# A minibinder against a Klebsiella aerogenes ANR family regulator

The starting design is a 77-residue, three-helix minibinder set against an ANR family transcriptional regulator from Klebsiella aerogenes.

Target sequence: MSLYSLRFISQETIMATCNHHQHRQLAREAAWLEIRGDYARATLLWQRVSREAPKPQWQAFASRRATLCRSRQPLRSL

Starting design: MERLRRRIRRLVRELRRAPRRSEGNLARFAAEVLALAAALESADSEEAEEEIIEQLAYGLALLQDVEEELRREAESA

This is the structural model for those sequences.
Amino acid sequence: MSLYSLRFISQETIMATCNHHQHRQLAREAAWLEIRGDYARATLLWQRVSREAPKPQWQAFASRRATLCRSRQPLRSL
Amino acid sequence: MERLRRRIRRLVRELRRAPRRSEGNLARFAAEVLALAAALESADSEEAEEEIIEQLAYGLALLQDVEEELRREAESA
């Protein structure tokens, strides 16, 4: 809904800023697990995304996501 | 670089304009991306701008991917 407008700007535009297909697939899966609430798996996958990121900025983004997902695990929040 | 910045500003405006999403993890993810957009507006050096805009572009691409998958799931339900 909020991003339906972003689809008109085209995948080419976004792909130009994220031009590593295999890495984007891995990061997409991590984001998906986070959105689904599977924080244990999302933490592990975001950590892998961070290790394999081809750019330091993408590594920083993924590392922050891993930290947030780790803190949201039900047992860890206690 | 200038074209990327213009496209990013447009995408951020559209994201801010969109109706509030369902609460939960998607909304939190989108809020983190918007926080990067706010940080970009406050950046006081070209180095800071480049650091933030690259993270913002990455987050926007991932947010687009996740929302596309949610839409596909809703259509198949």
């Amino acid at each position: 809904m909020s991003l339906y407008s972003l689809r008109f700007i085209s995948q080419e535009t976004i792909m130009a800023t994220c031009n590593h297909h295999q890495h984007r697939q891995l990061a997409r899966e991590a984001a998906w697990l986070e959105i689904r609430g599977d924080y244990a798996r999302a933490t592990l996958l975001w950590q892998r995304v961070s290790r394999e990121a081809p750019k330091p900025q993408w590594q920083a983004f993924a590392s922050r996501r891993a930290t947030l997902c780790r803190s949201r695990q039900p047992l860890r929040s206690l | 670089m200038e074209r990327l910045r213009r496209r990013i500003r447009r995408l951020v405006r559209e994201l801010r304009r969109a109706p509030r999403r369902s609460e939960g993890n998607l909304a939190r993810f989108a809020a983190e991306v918007l926080a990067l957009a706010a940080a970009l507006e406050s950046a006081d050096s070209e180095e800071a701008e480049e650091e933030i805009i690259e993270q913002l572009a990455y987050g926007l691409a991932l947010l687009q991917d996740v929302e596309e998958e949610l839409r596909r799931e809703a259509e198949s339900a």

Every structure and effect described here comes from computational prediction rather than measurement. Target residues are labelled as such; all others belong to the binder.

Helix 3 runs along the target, placing Y58 against target H23, W58 and F61, and V66 against target A31, W32 and I35. Its acidic side chains pair with nearby basic ones on the target. Helix 2 covers target I35, F61 and R65, while helix 1 touches the target's N-terminal segment. Each step modifies the current lead, the best design so far.

## The edges of the interface

Step 1. For the R28->M + E68->P variant, predicted affinity declines. M28 still rests on target R72 and removes a pairing of like charges, but P68 gives up a salt bridge to target R7. Proline may also distort helix 3, outweighing any electrostatic relief.

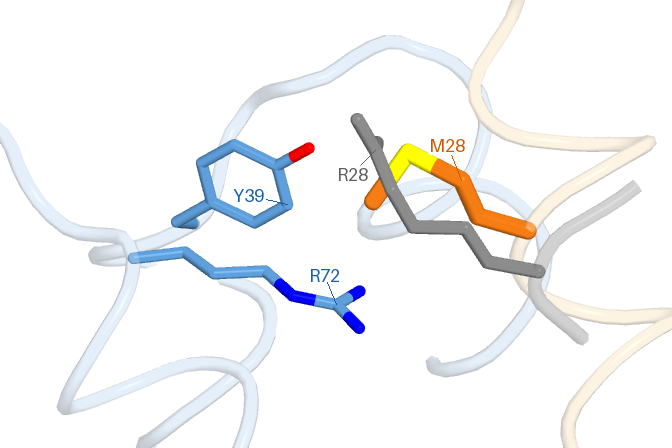
R28->M near target Y39 and R72, with the old side chain gray, the new one orange and target residues blue. Here and below, any dashes link polar atoms that lie close in one sampled model; the text follows the consensus of the predictions, so the two can differ.

Step 2. Introducing E14->Y + N25->W + R28->W + E32->H lowers the computed affinity. W25 loses asparagine's hydrogen bonds to target Y39 and the backbone of target E34 and I35, while H32 loses the salt bridge to target R65. The binder shifts, suggesting that bulky rings substitute poorly for these polar links.

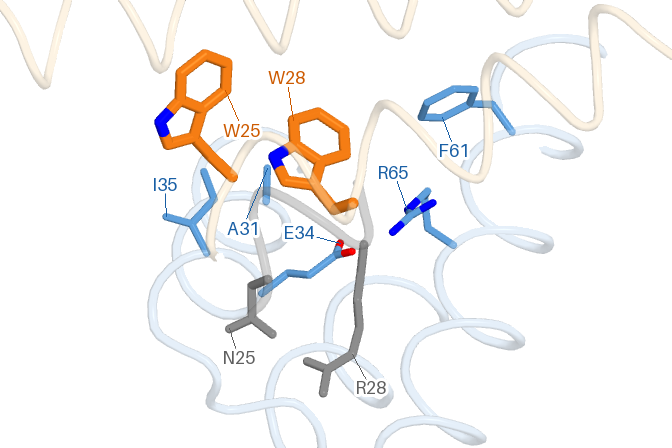
N25->W + R28->W near target E34, I35 and R65, with the old binder laid onto the new pose.

Step 3. L11->Q + E14->A + E51->R + E68->D is expected to leave binding about as tight. The pose moves and R51 meets target Q57, while position 11 leaves target L6 and I9 and position 68 leaves target R7. Those N-terminal contacts seem dispensable, unless the new one compensates. The starting design remains the current lead.

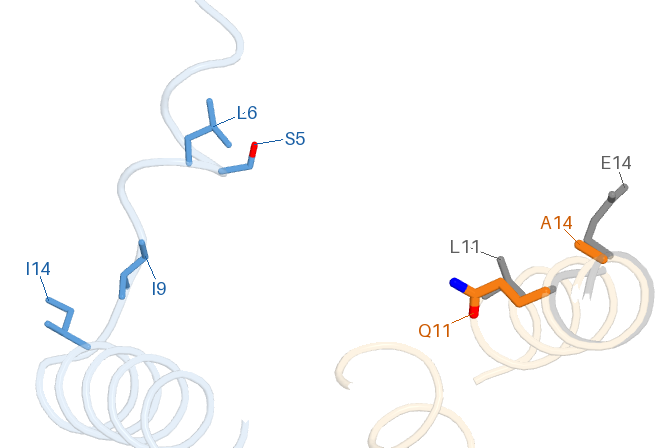
L11->Q + E14->A near target S5, L6 and I9.

Step 4. With N25->S + Y58->R, predicted affinity falls sharply. No reliable placement emerges, so contacts cannot explain the result. Plausibly, arginine suits the aromatic surroundings of Y58 poorly, and serine is too short to reach the partners of N25.

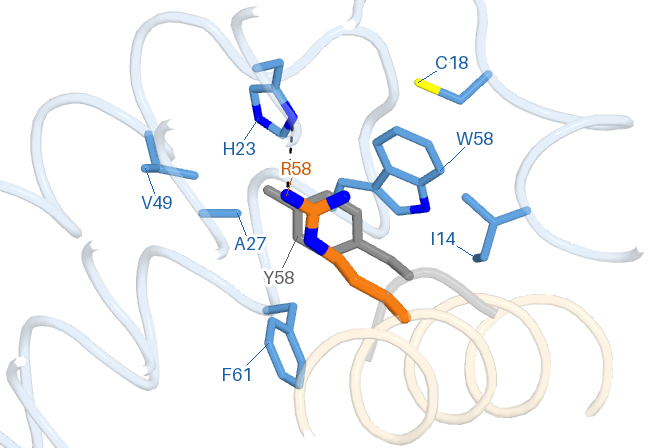
Y58->R near target H23, W58 and F61.

Step 5. Introducing A18->E + N25->D + L26->V + R28->K lowers the modelled affinity. In a shifted pose, D25 and V26 still touch target I35, but K28 only grazes target R72 and position 25 loses its hydrogen bonds. Aspartate cannot donate to backbone carbonyls as asparagine can, which may contribute.

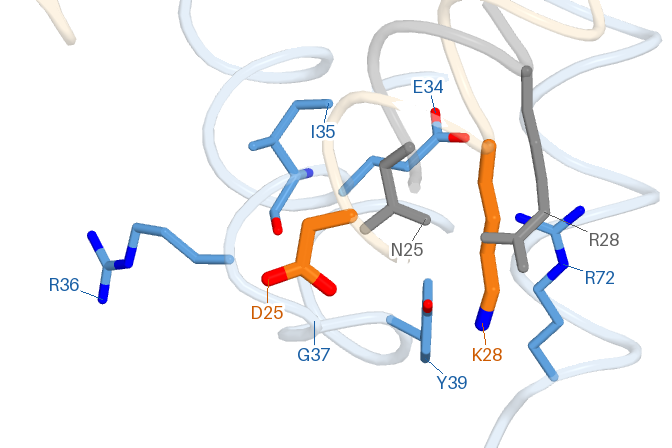
N25->D + R28->K near target E34, I35, Y39 and R72.

## The central faces of helices 2 and 3

Step 6. F29->I + L36->Q + Q55->L + E69->R is predicted to leave the binder holding the target more tightly. The pose adjusts, with I29 lying against target A31 and E34, away from phenylalanine's partners, target F61 and R65. Q36 adds a hydrogen bond to the backbone of target F61, and R69 adds a salt bridge to target E29 while staying on target W32. L55 makes little contact. The new polar links may help, though no change is isolated. All four carry forward into the current lead.

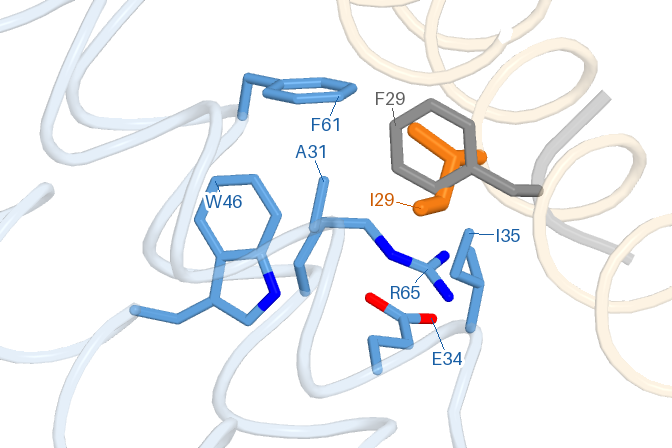
F29->I near target A31, E34, F61 and R65.

Step 7. For L26->M + R28->M + Y58->F + L62->Y, computed affinity drops steeply. F58 lacks the hydroxyl that bonded to target H23. The larger Y62 trades target A27 for target A31 and F61, and Q36 loses its backbone bond. Both the missing hydroxyl and the added bulk could matter.

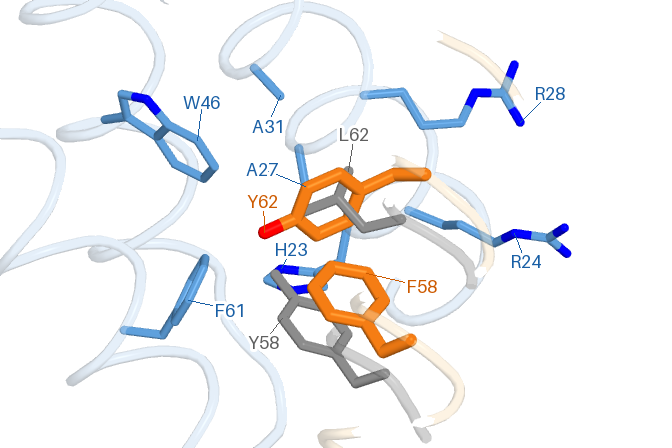
Y58->F + L62->Y near target H23, A27, R28 and F61.

Step 8. Introducing E54->D + L62->I + L70->T + E73->K greatly lowers predicted affinity. D54 keeps the salt bridge to target K55, and I62 keeps leucine's partners. However, T70 largely withdraws from target W32 and I35, and K73 forfeits the salt bridge to target R36, making the far end of helix 3 the likelier source of the loss.

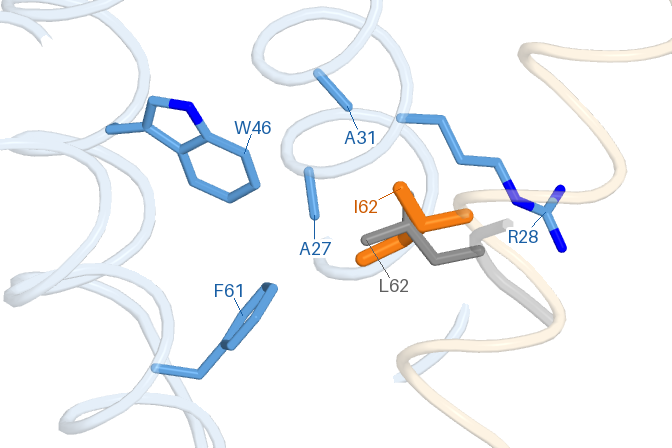
L62->I near target A27, R28 and A31.

## Helix 3 and the surface around target W32

Step 9. E54->D + V66->M is expected to tighten binding. D54 retains target K55 and Q57 and adds packing and a hydrogen bond with target W58. Where V66 reached only target R28 in the current lead, M66 also covers target A31, W32 and I35, so its long, flexible side chain appears to fill a hydrophobic patch. Both changes carry forward.

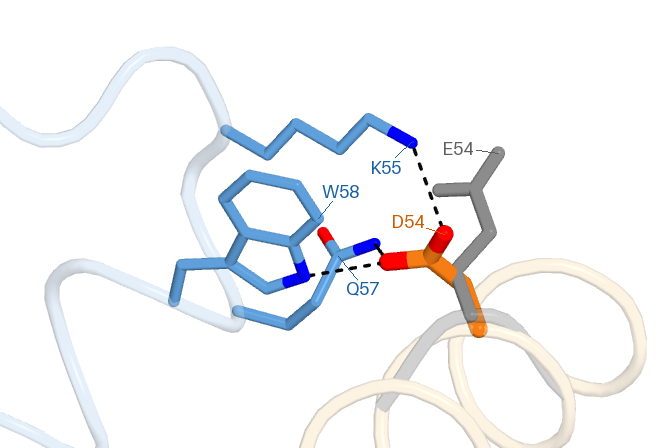
E54->D near target K55, Q57 and W58.

Step 10. For M66->S + L70->V, modelled affinity declines greatly. S66 only skims the patch that methionine covered, and V70 keeps target W32 but loses target I35. Both side chains are shorter, suggesting that this surface needs nonpolar reach.

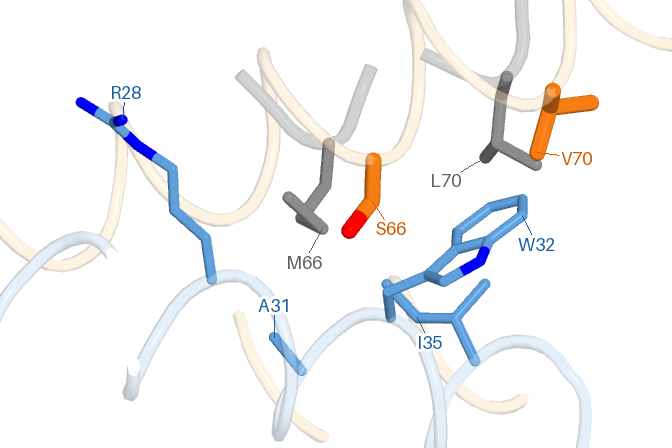
M66->S + L70->V near target A31, W32 and I35.

Step 11. Introducing I29->K + Q36->R + L55->N + M66->R sharply lowers predicted affinity. The binder's position becomes too uncertain to read new contacts. One likely problem is that three positive charges replace neutral side chains that sat on largely hydrophobic surface, close to target arginines.

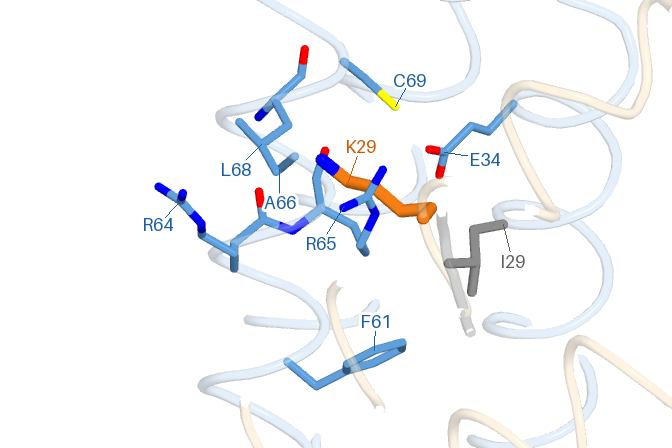
I29->K near target E34, F61 and R65, with the variant laid onto the earlier design's pose.

Step 12. M66->K + R69->K is predicted to leave binding much weaker. K66 still touches target W32 and I35 but brings a positive charge beside target R28, so length alone seems insufficient. K69 stays on target W32 yet loses the salt bridge to target E29, despite keeping arginine's charge.

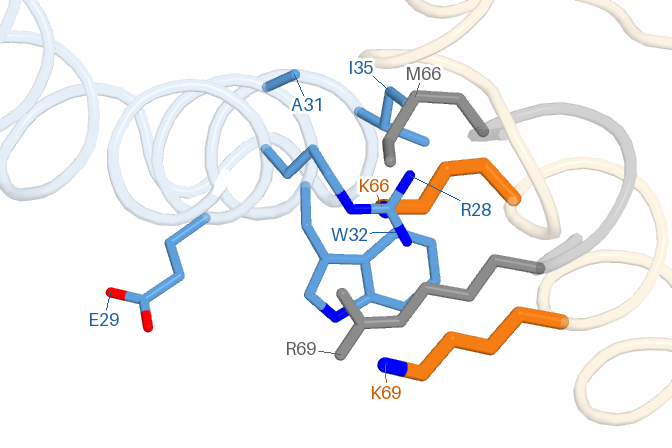
M66->K + R69->K near target R28, E29 and W32.

Step 13. With I29->P + Y58->Q + D65->S + R69->P, computed affinity falls steeply. No dependable pose is available to explain why. Prolines may disrupt both main contact helices, while the other changes remove the ring beside target W58 and the acid paired with target R28.

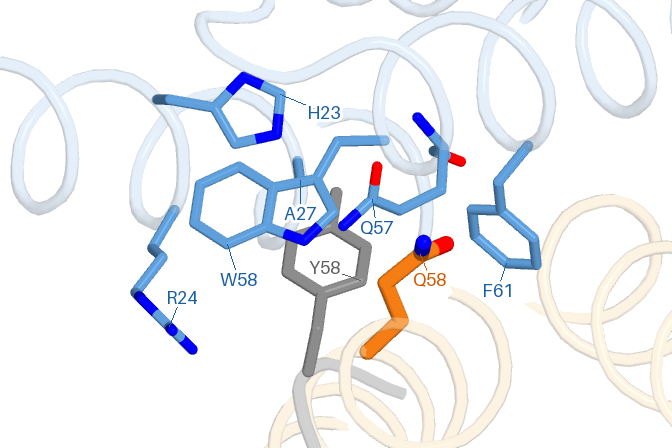
Y58->Q near target H23, W58 and F61, with the variant laid onto the earlier design's pose.

## The target surface from K55 to R65

Step 14. Introducing E51->S + D54->E + L55->Q + E73->L greatly reduces predicted affinity. S51 nearly leaves target Q57, and E54 bonds to target W58 without lying against it. L73 loses the salt bridge to target R36, and N25 loses hydrogen bonds as well. A new bond from Q55 to target R64 apparently cannot compensate.

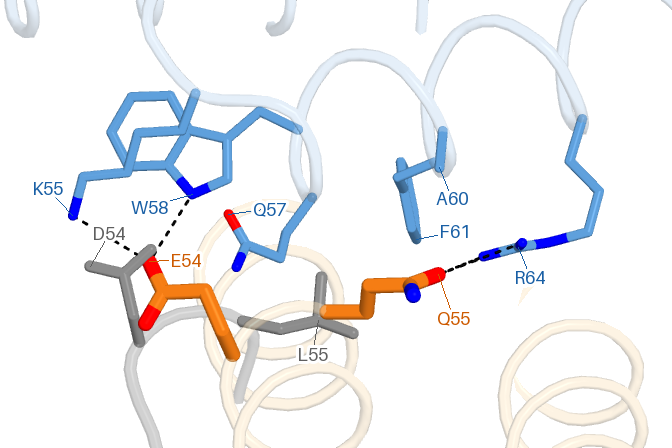
D54->E + L55->Q near target K55, Q57, W58 and R64.

Step 15. L26->I + D54->E is expected to leave the binder holding less tightly. I26 touches target I35 as leucine did. E54 keeps target K55 and Q57 but loses target W58, which suggests that the shorter acid fits better, although an effect from position 26 cannot be excluded.

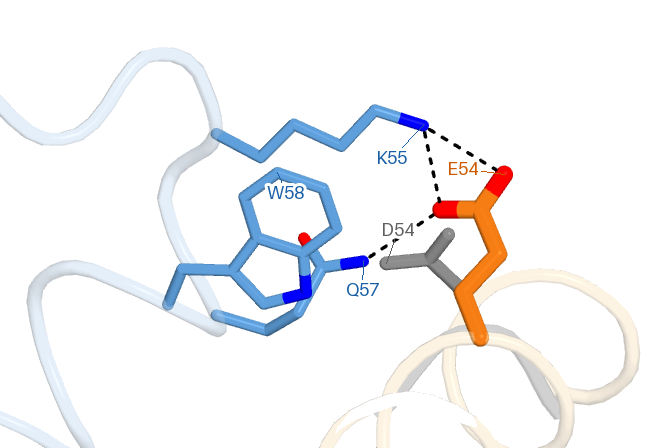
D54->E near target K55, Q57 and W58.

Step 16. For E32->N + L62->Y + D65->Y + R69->I, modelled affinity declines sharply. Salt bridges vanish from position 32 to target R64 and R65, from 65 to target R28, and from 69 to target E29. Y62 also loses leucine's contact with target A31 and F61. N32 hydrogen-bonds to target R65, but that probably cannot replace so much charge pairing.

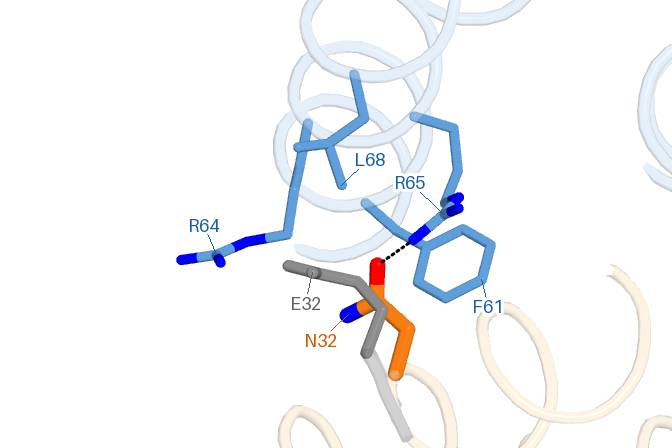
E32->N near target F61, R64 and R65.

## The whole interface

The best design comes from step 9 and is predicted to bind far better than the start. It carries F29->I + L36->Q + E54->D + Q55->L + V66->M + E69->R.

Final design: MERLRRRIRRLVRELRRAPRRSEGNLARIAAEVLAQAAALESADSEEAEEEIIDLLAYGLALLQDMEERLRREAESA

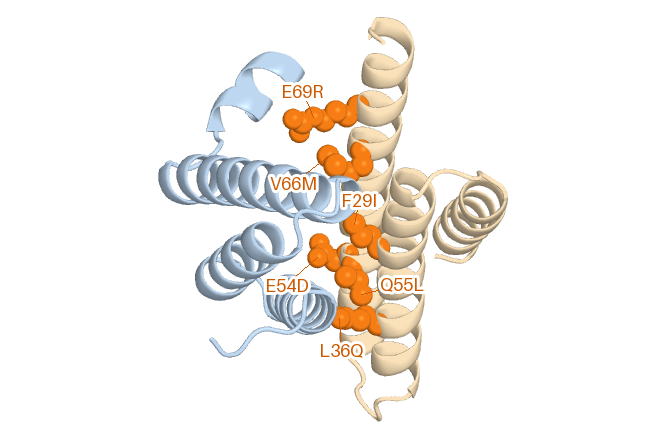
The final complex, with the target pale blue, the binder pale orange and side chains that differ from the start as orange spheres.

Because changes came in groups, preferences at single positions remain inferences. The predictions favor a largely hydrophobic center: M66 and L70 over target W32 and I35, I29 and L62 beside target A31, and Y58 with its ring on target W58 and F61 and its hydroxyl at target H23.

Around this center, they favor matched charges: E32 with target R64 and R65, a short acid at 54 with target K55, D65 with target R28, R69 with target E29, and E73 with target R36. Amides at 25 and 36 supply hydrogen bonds to the target's backbone, whereas contacts with its N-terminal segment seem less important.

The predictions disfavor prolines in the contact helices, small or positively charged residues at 66, shorter ones at 70, tyrosine at 62, and changes that remove N25, Y58 or the salt bridges flanking the center.